Ranking minibinder variants against a Thermosipho methyltransferase

The target was the decarboxylating precorrin-6Y C5,15-methyltransferase from Thermosipho, or possibly one domain of it.

Target sequence: MYFEDEFFLHENTPITKSEIRAIVYSKLNLNKKDVFWDIGAGSGAVSIEASFLCKKVFAVEKKLERVKTINENIRRAKAKNIDVILGEAPQALEDLPSPTKVFIGGSEDKTFEILTAVERKILNGGIIVATSITLETLYTIDDFYKGQKKEIIQVGVTKLSSHKKRMFIARNPIFIITVWR

Starting binder sequence: MSDLSPEQIAALLERALEDVAARAGVDLTVGPPVRVRITERDPGGRPPRETSFERRIEAAAQPVLFALYDLAVEYAERYGVTVEVILSTFDD

Co-folded model of the target and the binder:
């Protein structure tokens, strides 16, 4: 089940936009056997939509107001099979069941530590998808997985405005990194 | 106060949650599991001590759940520990 961005409460909370979410799910290749980690869950949009595709979702978010927003969005979407963790990665990942699929939507200055924790836990044959708007984060992920099977794409979305003057409005481009473990 | 063990802090936090739930008429034995983990922040070179407790909070009891989140942040700051809250949602 998929939702428009406007469905999710996300004032002052990051949200992965619907076009990017669709690409992320396609790269992850989510199915009903998957145990999925959503690291830096933000408004919960990825976690909530993934919960209709996966066996189990773990949504990790460190900011109190974002976790409250996630819980409201879960209730509104009637989503199930999600564990919501108020905690900071990588420490919050230690006791989670090993994932088959991982999304890293935001890692700030903890990218290397988060990747290290994910590598310790991810099951063989798993898939990691990360998004980044900065070259620094992209480089950290690329270098960490040097020699591994991976794909790096840059995605730009331009939408036609529905307001008084019809013009295309571009979003900031985003890197999407897929790593096959 | 500042020298409390993770176990002592967990006991205080669990009692605070019980007080909130009692005031709201909420039964902490019903609903999805909520696990609270308390970890020592600055162990001075040794492995950090940690403890946890588990209660249940009904999906309808959002004010109690949000109060637990608020308590977790308050206690982490007050006692200089890391407090994590893990809410499970299960298909019954």

All structures and binding effects described here came from computational prediction, and none was measured at the bench.

1. The first variant, T89R, changed the binder's loop residue Thr89, which hydrogen-bonded to the backbone of target Ile82 through both its side chain and its backbone. Predicted affinity fell far below that of the starting design, which remained the baseline. The arginine variant could not be placed reliably on the target. A long, flexible side chain probably could not replace a short hydroxyl-bearing one so close to the target's backbone.

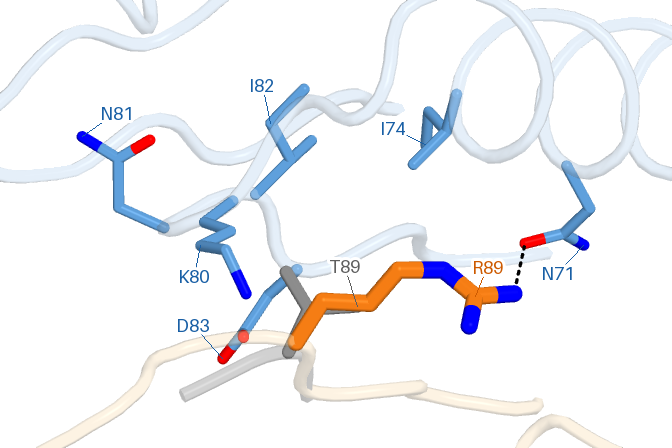
T89R near target Ile74, Asn81 and Ile82, with the old side chain in gray, the new one in orange and target residues in blue. Here and below, any dashes link polar atoms that lie close in one sampled model; the description keeps to bonds found in a majority of the models.

2. E50R reversed a charge on the binder's second strand, where Glu50 sat close to the likewise negative target Asp95. It helped predicted binding greatly and became part of the baseline. Arg50 formed salt bridges with target Glu94 and Asp95, and binder Gln62 gained a hydrogen bond to target Glu72. Turning repulsion into attraction was the likely reason for the gain.

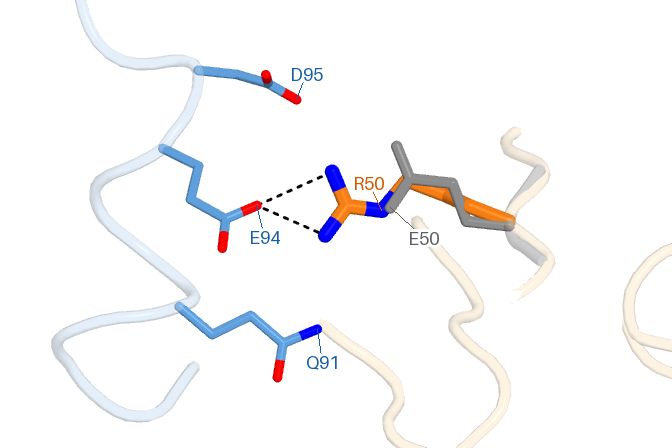
E50R beside target Gln91, Glu94 and Asp95.

3. D70Y replaced Asp70, which made a salt bridge from the binder's second helix to target Lys68. This variant was expected to bind far less tightly than the baseline and was dropped. No dependable bound arrangement emerged, plausibly because tyrosine removed the charge pairing and added a bulky ring.

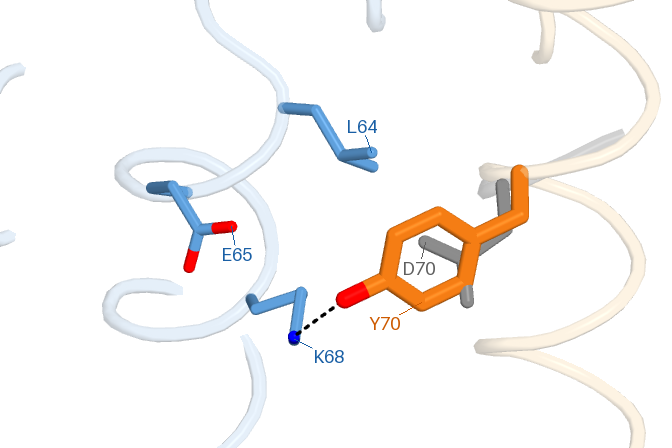
D70Y with target Leu64, Glu65 and Lys68.

4. V73Y enlarged Val73, which rested against target Leu64 one turn further along that helix. In short, the prediction was much worse binding, so valine stayed. Tyr73 still touched Leu64, but binder Gln62 lost its bond to target Glu72, and binder Phe90 lost contact with target Lys56. Those distant losses suggested that the larger ring shifted the binder.

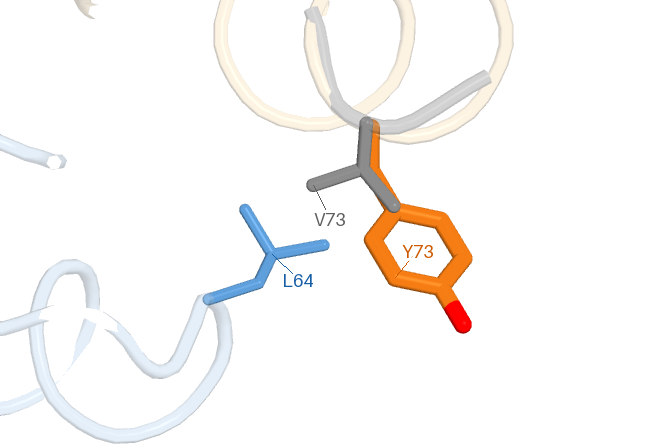
V73Y next to target Leu64.

5. F90T altered the binder's terminal loop, where Phe90 lay against target Lys56 and Asn81. Computed affinity improved, and the mutation was carried forward. Thr90 hydrogen-bonded to target Lys56, a polar contact that may have suited this surface in that version of the design.

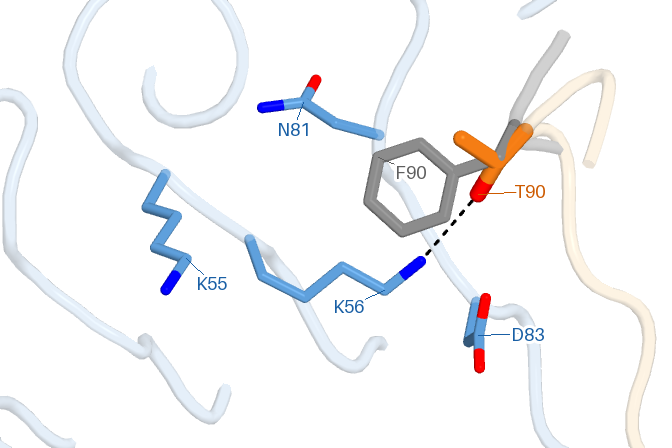
F90T among target Lys55, Lys56, Asn81 and Asp83.

6. Y69K changed Tyr69 in the binder's second helix, which nestled against target Leu64, Val67 and Leu86 and hydrogen-bonded to target Asn71. It hurt modelled binding badly and was set aside. The prediction did not settle on a trustworthy complex. Lysine's charge was probably a poor match for that hydrophobic patch.

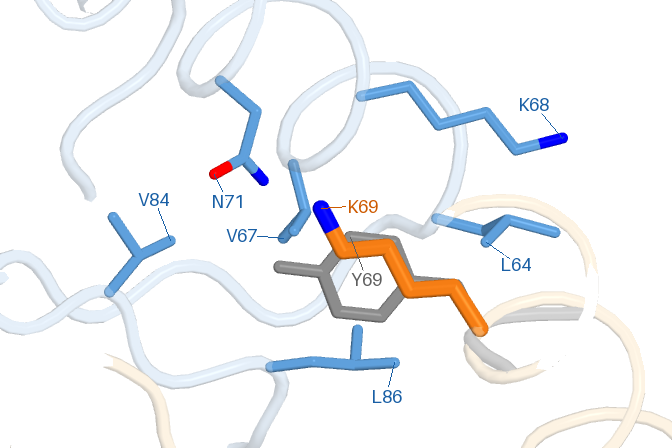
Y69K laid onto the earlier design's pose, near target Leu64, Val67, Asn71 and Leu86.

7. Y69I put a branched hydrocarbon in place of the same tyrosine, with its hydrophobic contacts and its bond to target Asn71. The variant was predicted to bind about as well as the baseline, which kept Tyr69. Ile69 touched target Leu64 and Lys68. Elsewhere, binder Gln62 gained a hydrogen bond to target Asn71, while binder Ile86 and Leu87 settled against target Asp83 and Val84, respectively. These additions may have offset the loss of the tyrosine.

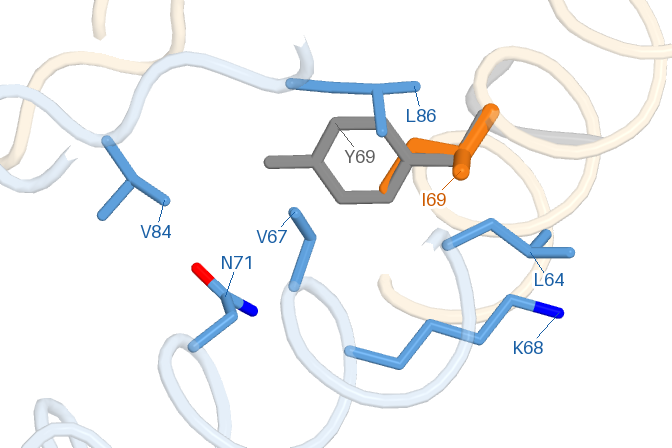
Y69I with target Leu64, Val67, Lys68, Asn71 and Leu86.

8. V83Y enlarged Val83, a residue on the binder's third strand that only grazed target Leu86. The computed verdict was little or no change, and the baseline stood. Tyr83 made fuller contact with Leu86, while binder Glu84 met target Ile85 but lost its hydrogen bond to the backbone of target Ala92. The gains and the loss may have cancelled out.

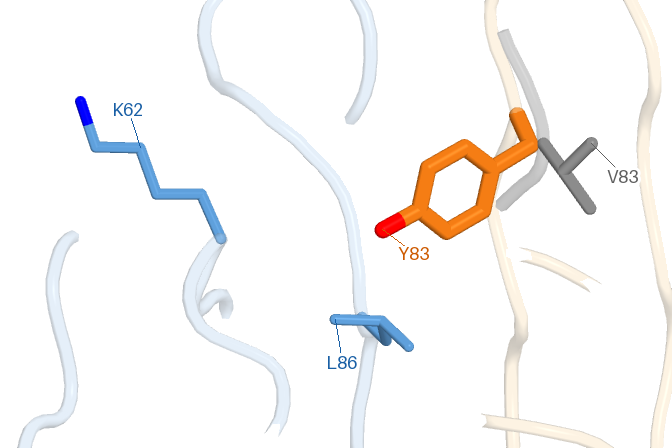
V83Y near target Lys62 and Leu86.

9. Y69F removed only the hydroxyl from binder Tyr69, the partner of target Leu64, Val67, Leu86 and Asn71. Predicted affinity weakened sharply, and the mutation was not kept. Phe69 retained the hydrophobic contacts and touched target Lys68, but made no hydrogen bond to Asn71, which bonded to binder Gln62 instead. The hydroxyl looked like the obvious explanation, yet isoleucine had done without one, so the contacts did not fully account for this result.

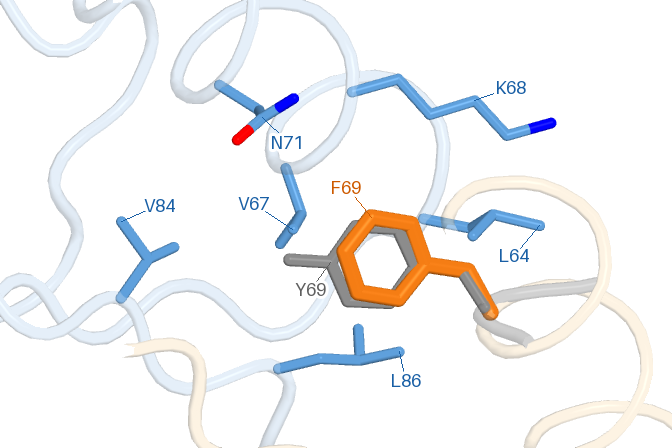
Y69F facing target Leu64, Val67, Lys68, Asn71 and Leu86.

10. L87K changed Leu87 on the binder's third strand, which paired backbone to backbone with target Val84. It gave modelled binding a large boost and joined E50R + F90T in the baseline. Lys87 kept the backbone bond, while binder Ile86 gained contact with target Asp83, and binder Thr90 with target Lys80. The lysine formed no salt bridge with the target, so the benefit may have been indirect, perhaps through better seating of the strand.

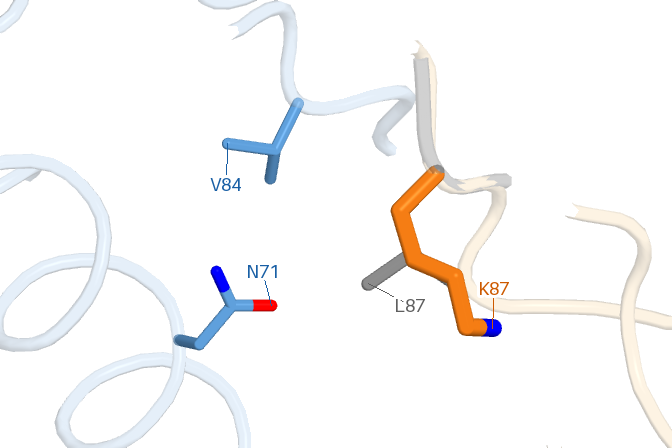
L87K alongside target Asn71 and Val84.

11. T90Y placed an aromatic ring at binder Thr90, which by now leaned on target Lys80. This variant was expected to bind about as tightly as the baseline and was not adopted. Tyr90 touched target Lys80 and Asn81. The loop apparently had room for a ring, so the earlier gain from F90T was probably more than a matter of size.

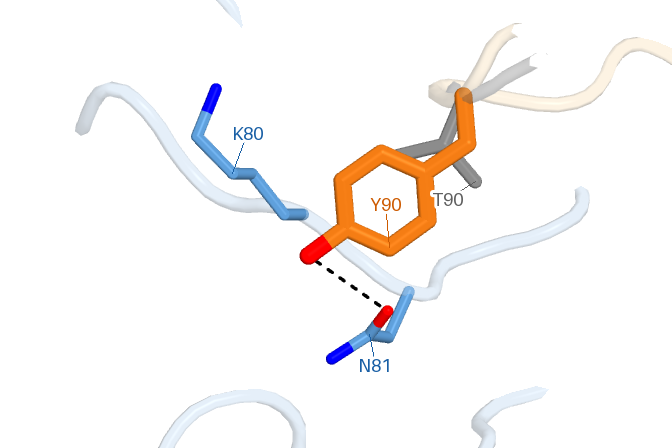
T90Y beside target Lys80 and Asn81.

12. V83Y was next applied to the baseline containing Lys87, where binder Val83 still only brushed target Leu86. The forecast amounted to no real change, and valine was retained. Tyr83 pressed against Leu86, but binder Glu84 lost its bond to the backbone of target Ala92, and binder Tyr69 lost its packing against target Asn71. Once more, a local gain seemed to be paid for elsewhere.

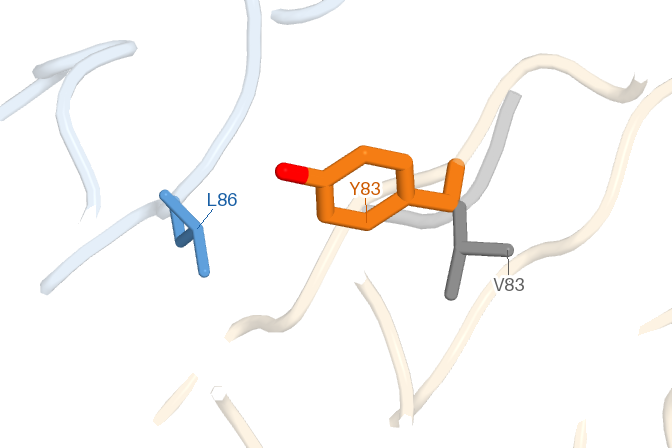
V83Y next to target Leu86.

13. I86Y replaced Ile86 on the binder's third strand, which lay across target Asp83 and Ile85. It left computed affinity roughly where it was and was not carried forward. Tyr86 contacted target Ile85 and Leu96 and hydrogen-bonded to the backbone of target Ala92. Binder Arg37 gained a salt bridge to target Glu94, while binder Arg50 lost its bridge to target Asp95. This looked like an even exchange.

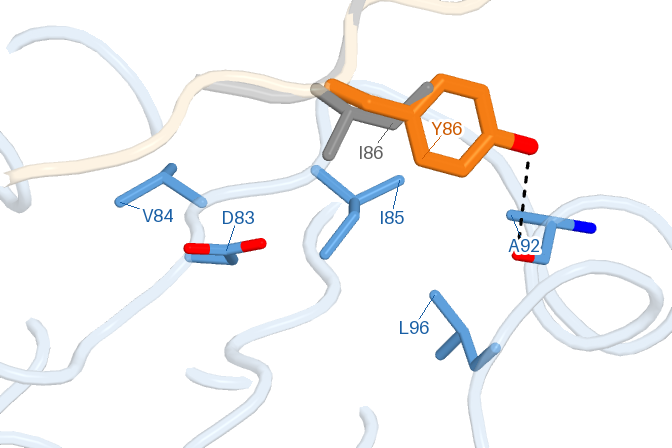
I86Y among target Asp83, Ile85, Ala92 and Leu96.

14. Y69H gave the binder a smaller, more polar ring at Tyr69, which then touched target Leu64, Val67, Leu86 and Asn71 and hydrogen-bonded to the last. It did serious harm to predicted binding, so tyrosine stayed. His69 kept the hydrophobic partners but no longer reached Asn71. Binder Phe66 also lost contact with Asn71, and binder Gln62 lost its bond to target Glu72. Histidine may have covered the nonpolar patch less well and loosened the surrounding helix contacts.

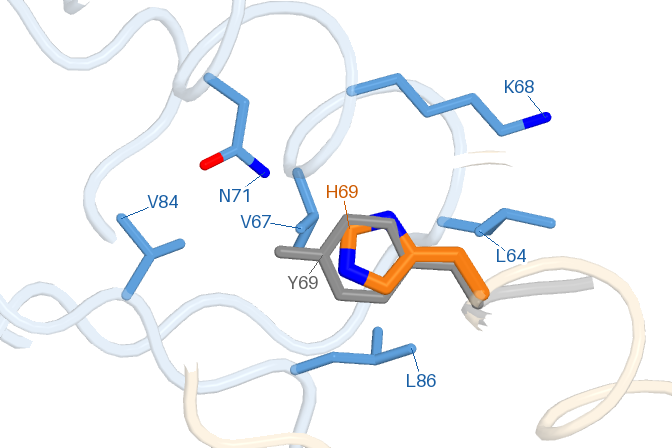
Y69H with target Leu64, Val67, Asn71 and Leu86.

15. S88N lengthened Ser88 on the binder's third strand, whose hydroxyl hydrogen-bonded to target Asp83. The variant was predicted to bind less tightly than the baseline and was dropped. Asn88 touched Asp83 without a hydrogen bond, and binder Ile86 lost contact with that aspartate. Asparagine can donate hydrogen bonds, but its reach and geometry probably did not fit here.

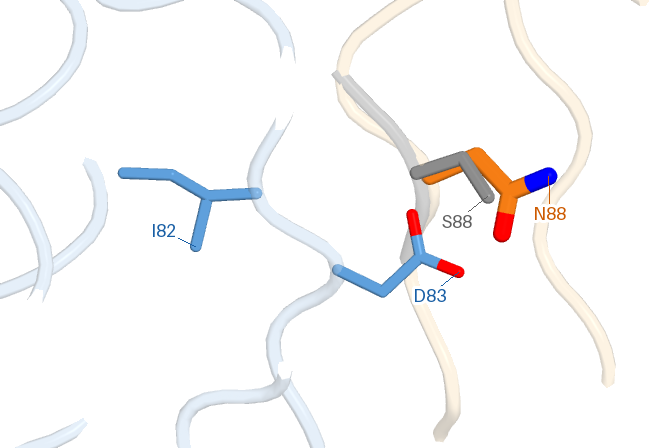
S88N near target Ile82 and Asp83.

16. F66D put an acid on the binder's second helix, where Phe66 rested on target Lys68 and Asn71. The modelled result was worse binding, and the baseline held. Asp66 touched Lys68 but formed no salt bridge and did not reach Asn71. Binder Gln62, Tyr69 and Ile86 also lost interactions with target Glu72, Asn71 and Asp83, respectively. The ring's broad surface seemed more useful here than an opposite charge near the lysine.

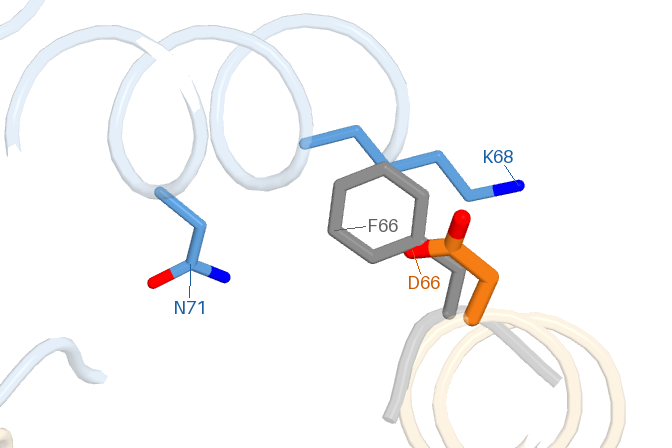
F66D beside target Lys68 and Asn71.

17. D70E added a methylene group to binder Asp70, the salt-bridge partner of target Lys68. Predicted affinity stayed about the same, and aspartate remained. Glu70 preserved the bridge and lay against target Leu64 and Lys68, although binder Ile86 lost contact with target Asp83. Taken with D70Y, this suggested that negative charge mattered more than exact length.

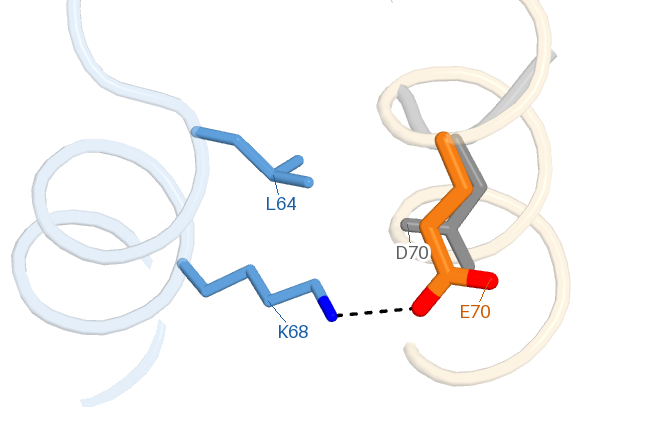
D70E with target Leu64 and Lys68.

18. T90S trimmed a methyl group from binder Thr90, which sat against target Lys80. It made no appreciable difference to computed binding, so threonine was kept. Ser90 only skimmed target Lys80 and Asn81, implying that close packing at this position contributed little in this baseline.

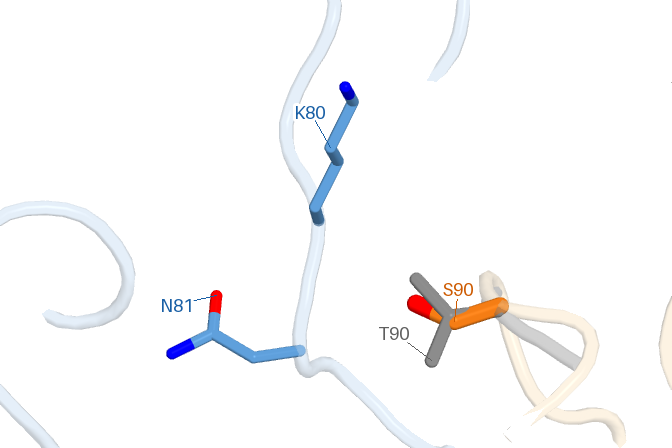
T90S near target Lys80 and Asn81.

The best design overall was E50R + L87K + F90T. It was predicted to bind far better than the start, and its interface was modelled with confidence.

Final binder sequence: MSDLSPEQIAALLERALEDVAARAGVDLTVGPPVRVRITERDPGGRPPRRTSFERRIEAAAQPVLFALYDLAVEYAERYGVTVEVIKSTTDD

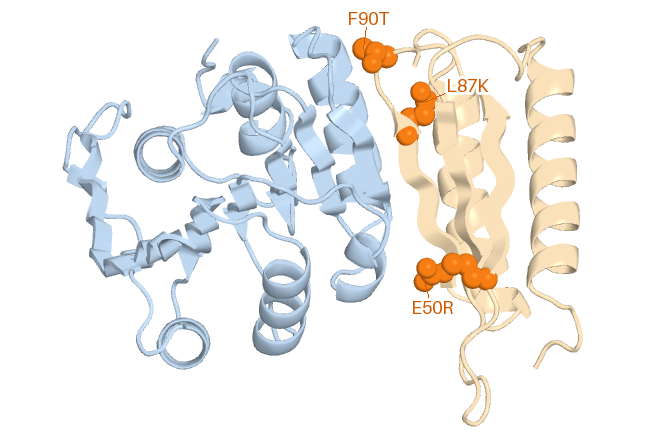
The whole final complex, with the target in pale blue, the binder in pale orange and the side chains from E50R + L87K + F90T as orange spheres.

The predictions favored a binder that paired its third strand and the following loop with the target's backbone, joining binder Val85, Lys87 and Thr89 to target Leu86, Val84 and Ile82. Short hydroxyl side chains suited binder positions 88 and 89, and lysine outperformed leucine at 87. The acidic patch at target Glu94 and Asp95 favored positive charge, supplied by binder Arg37 and Arg50.

On the binder's second helix, the predictions favored phenylalanine at 66, an acid at 70 facing target Lys68, and compact valine at 73. Position 69 did best with tyrosine or isoleucine against the patch around target Leu64. Binder positions 83, 86 and 90 were more forgiving, each accepting tyrosine without a predicted gain.

The binder choices to avoid, by these predictions, were an acid at 50 or 66, tyrosine at 70 or 73, the longer side chains tried at 88 and 89, and lysine, histidine or even the closely related phenylalanine at 69.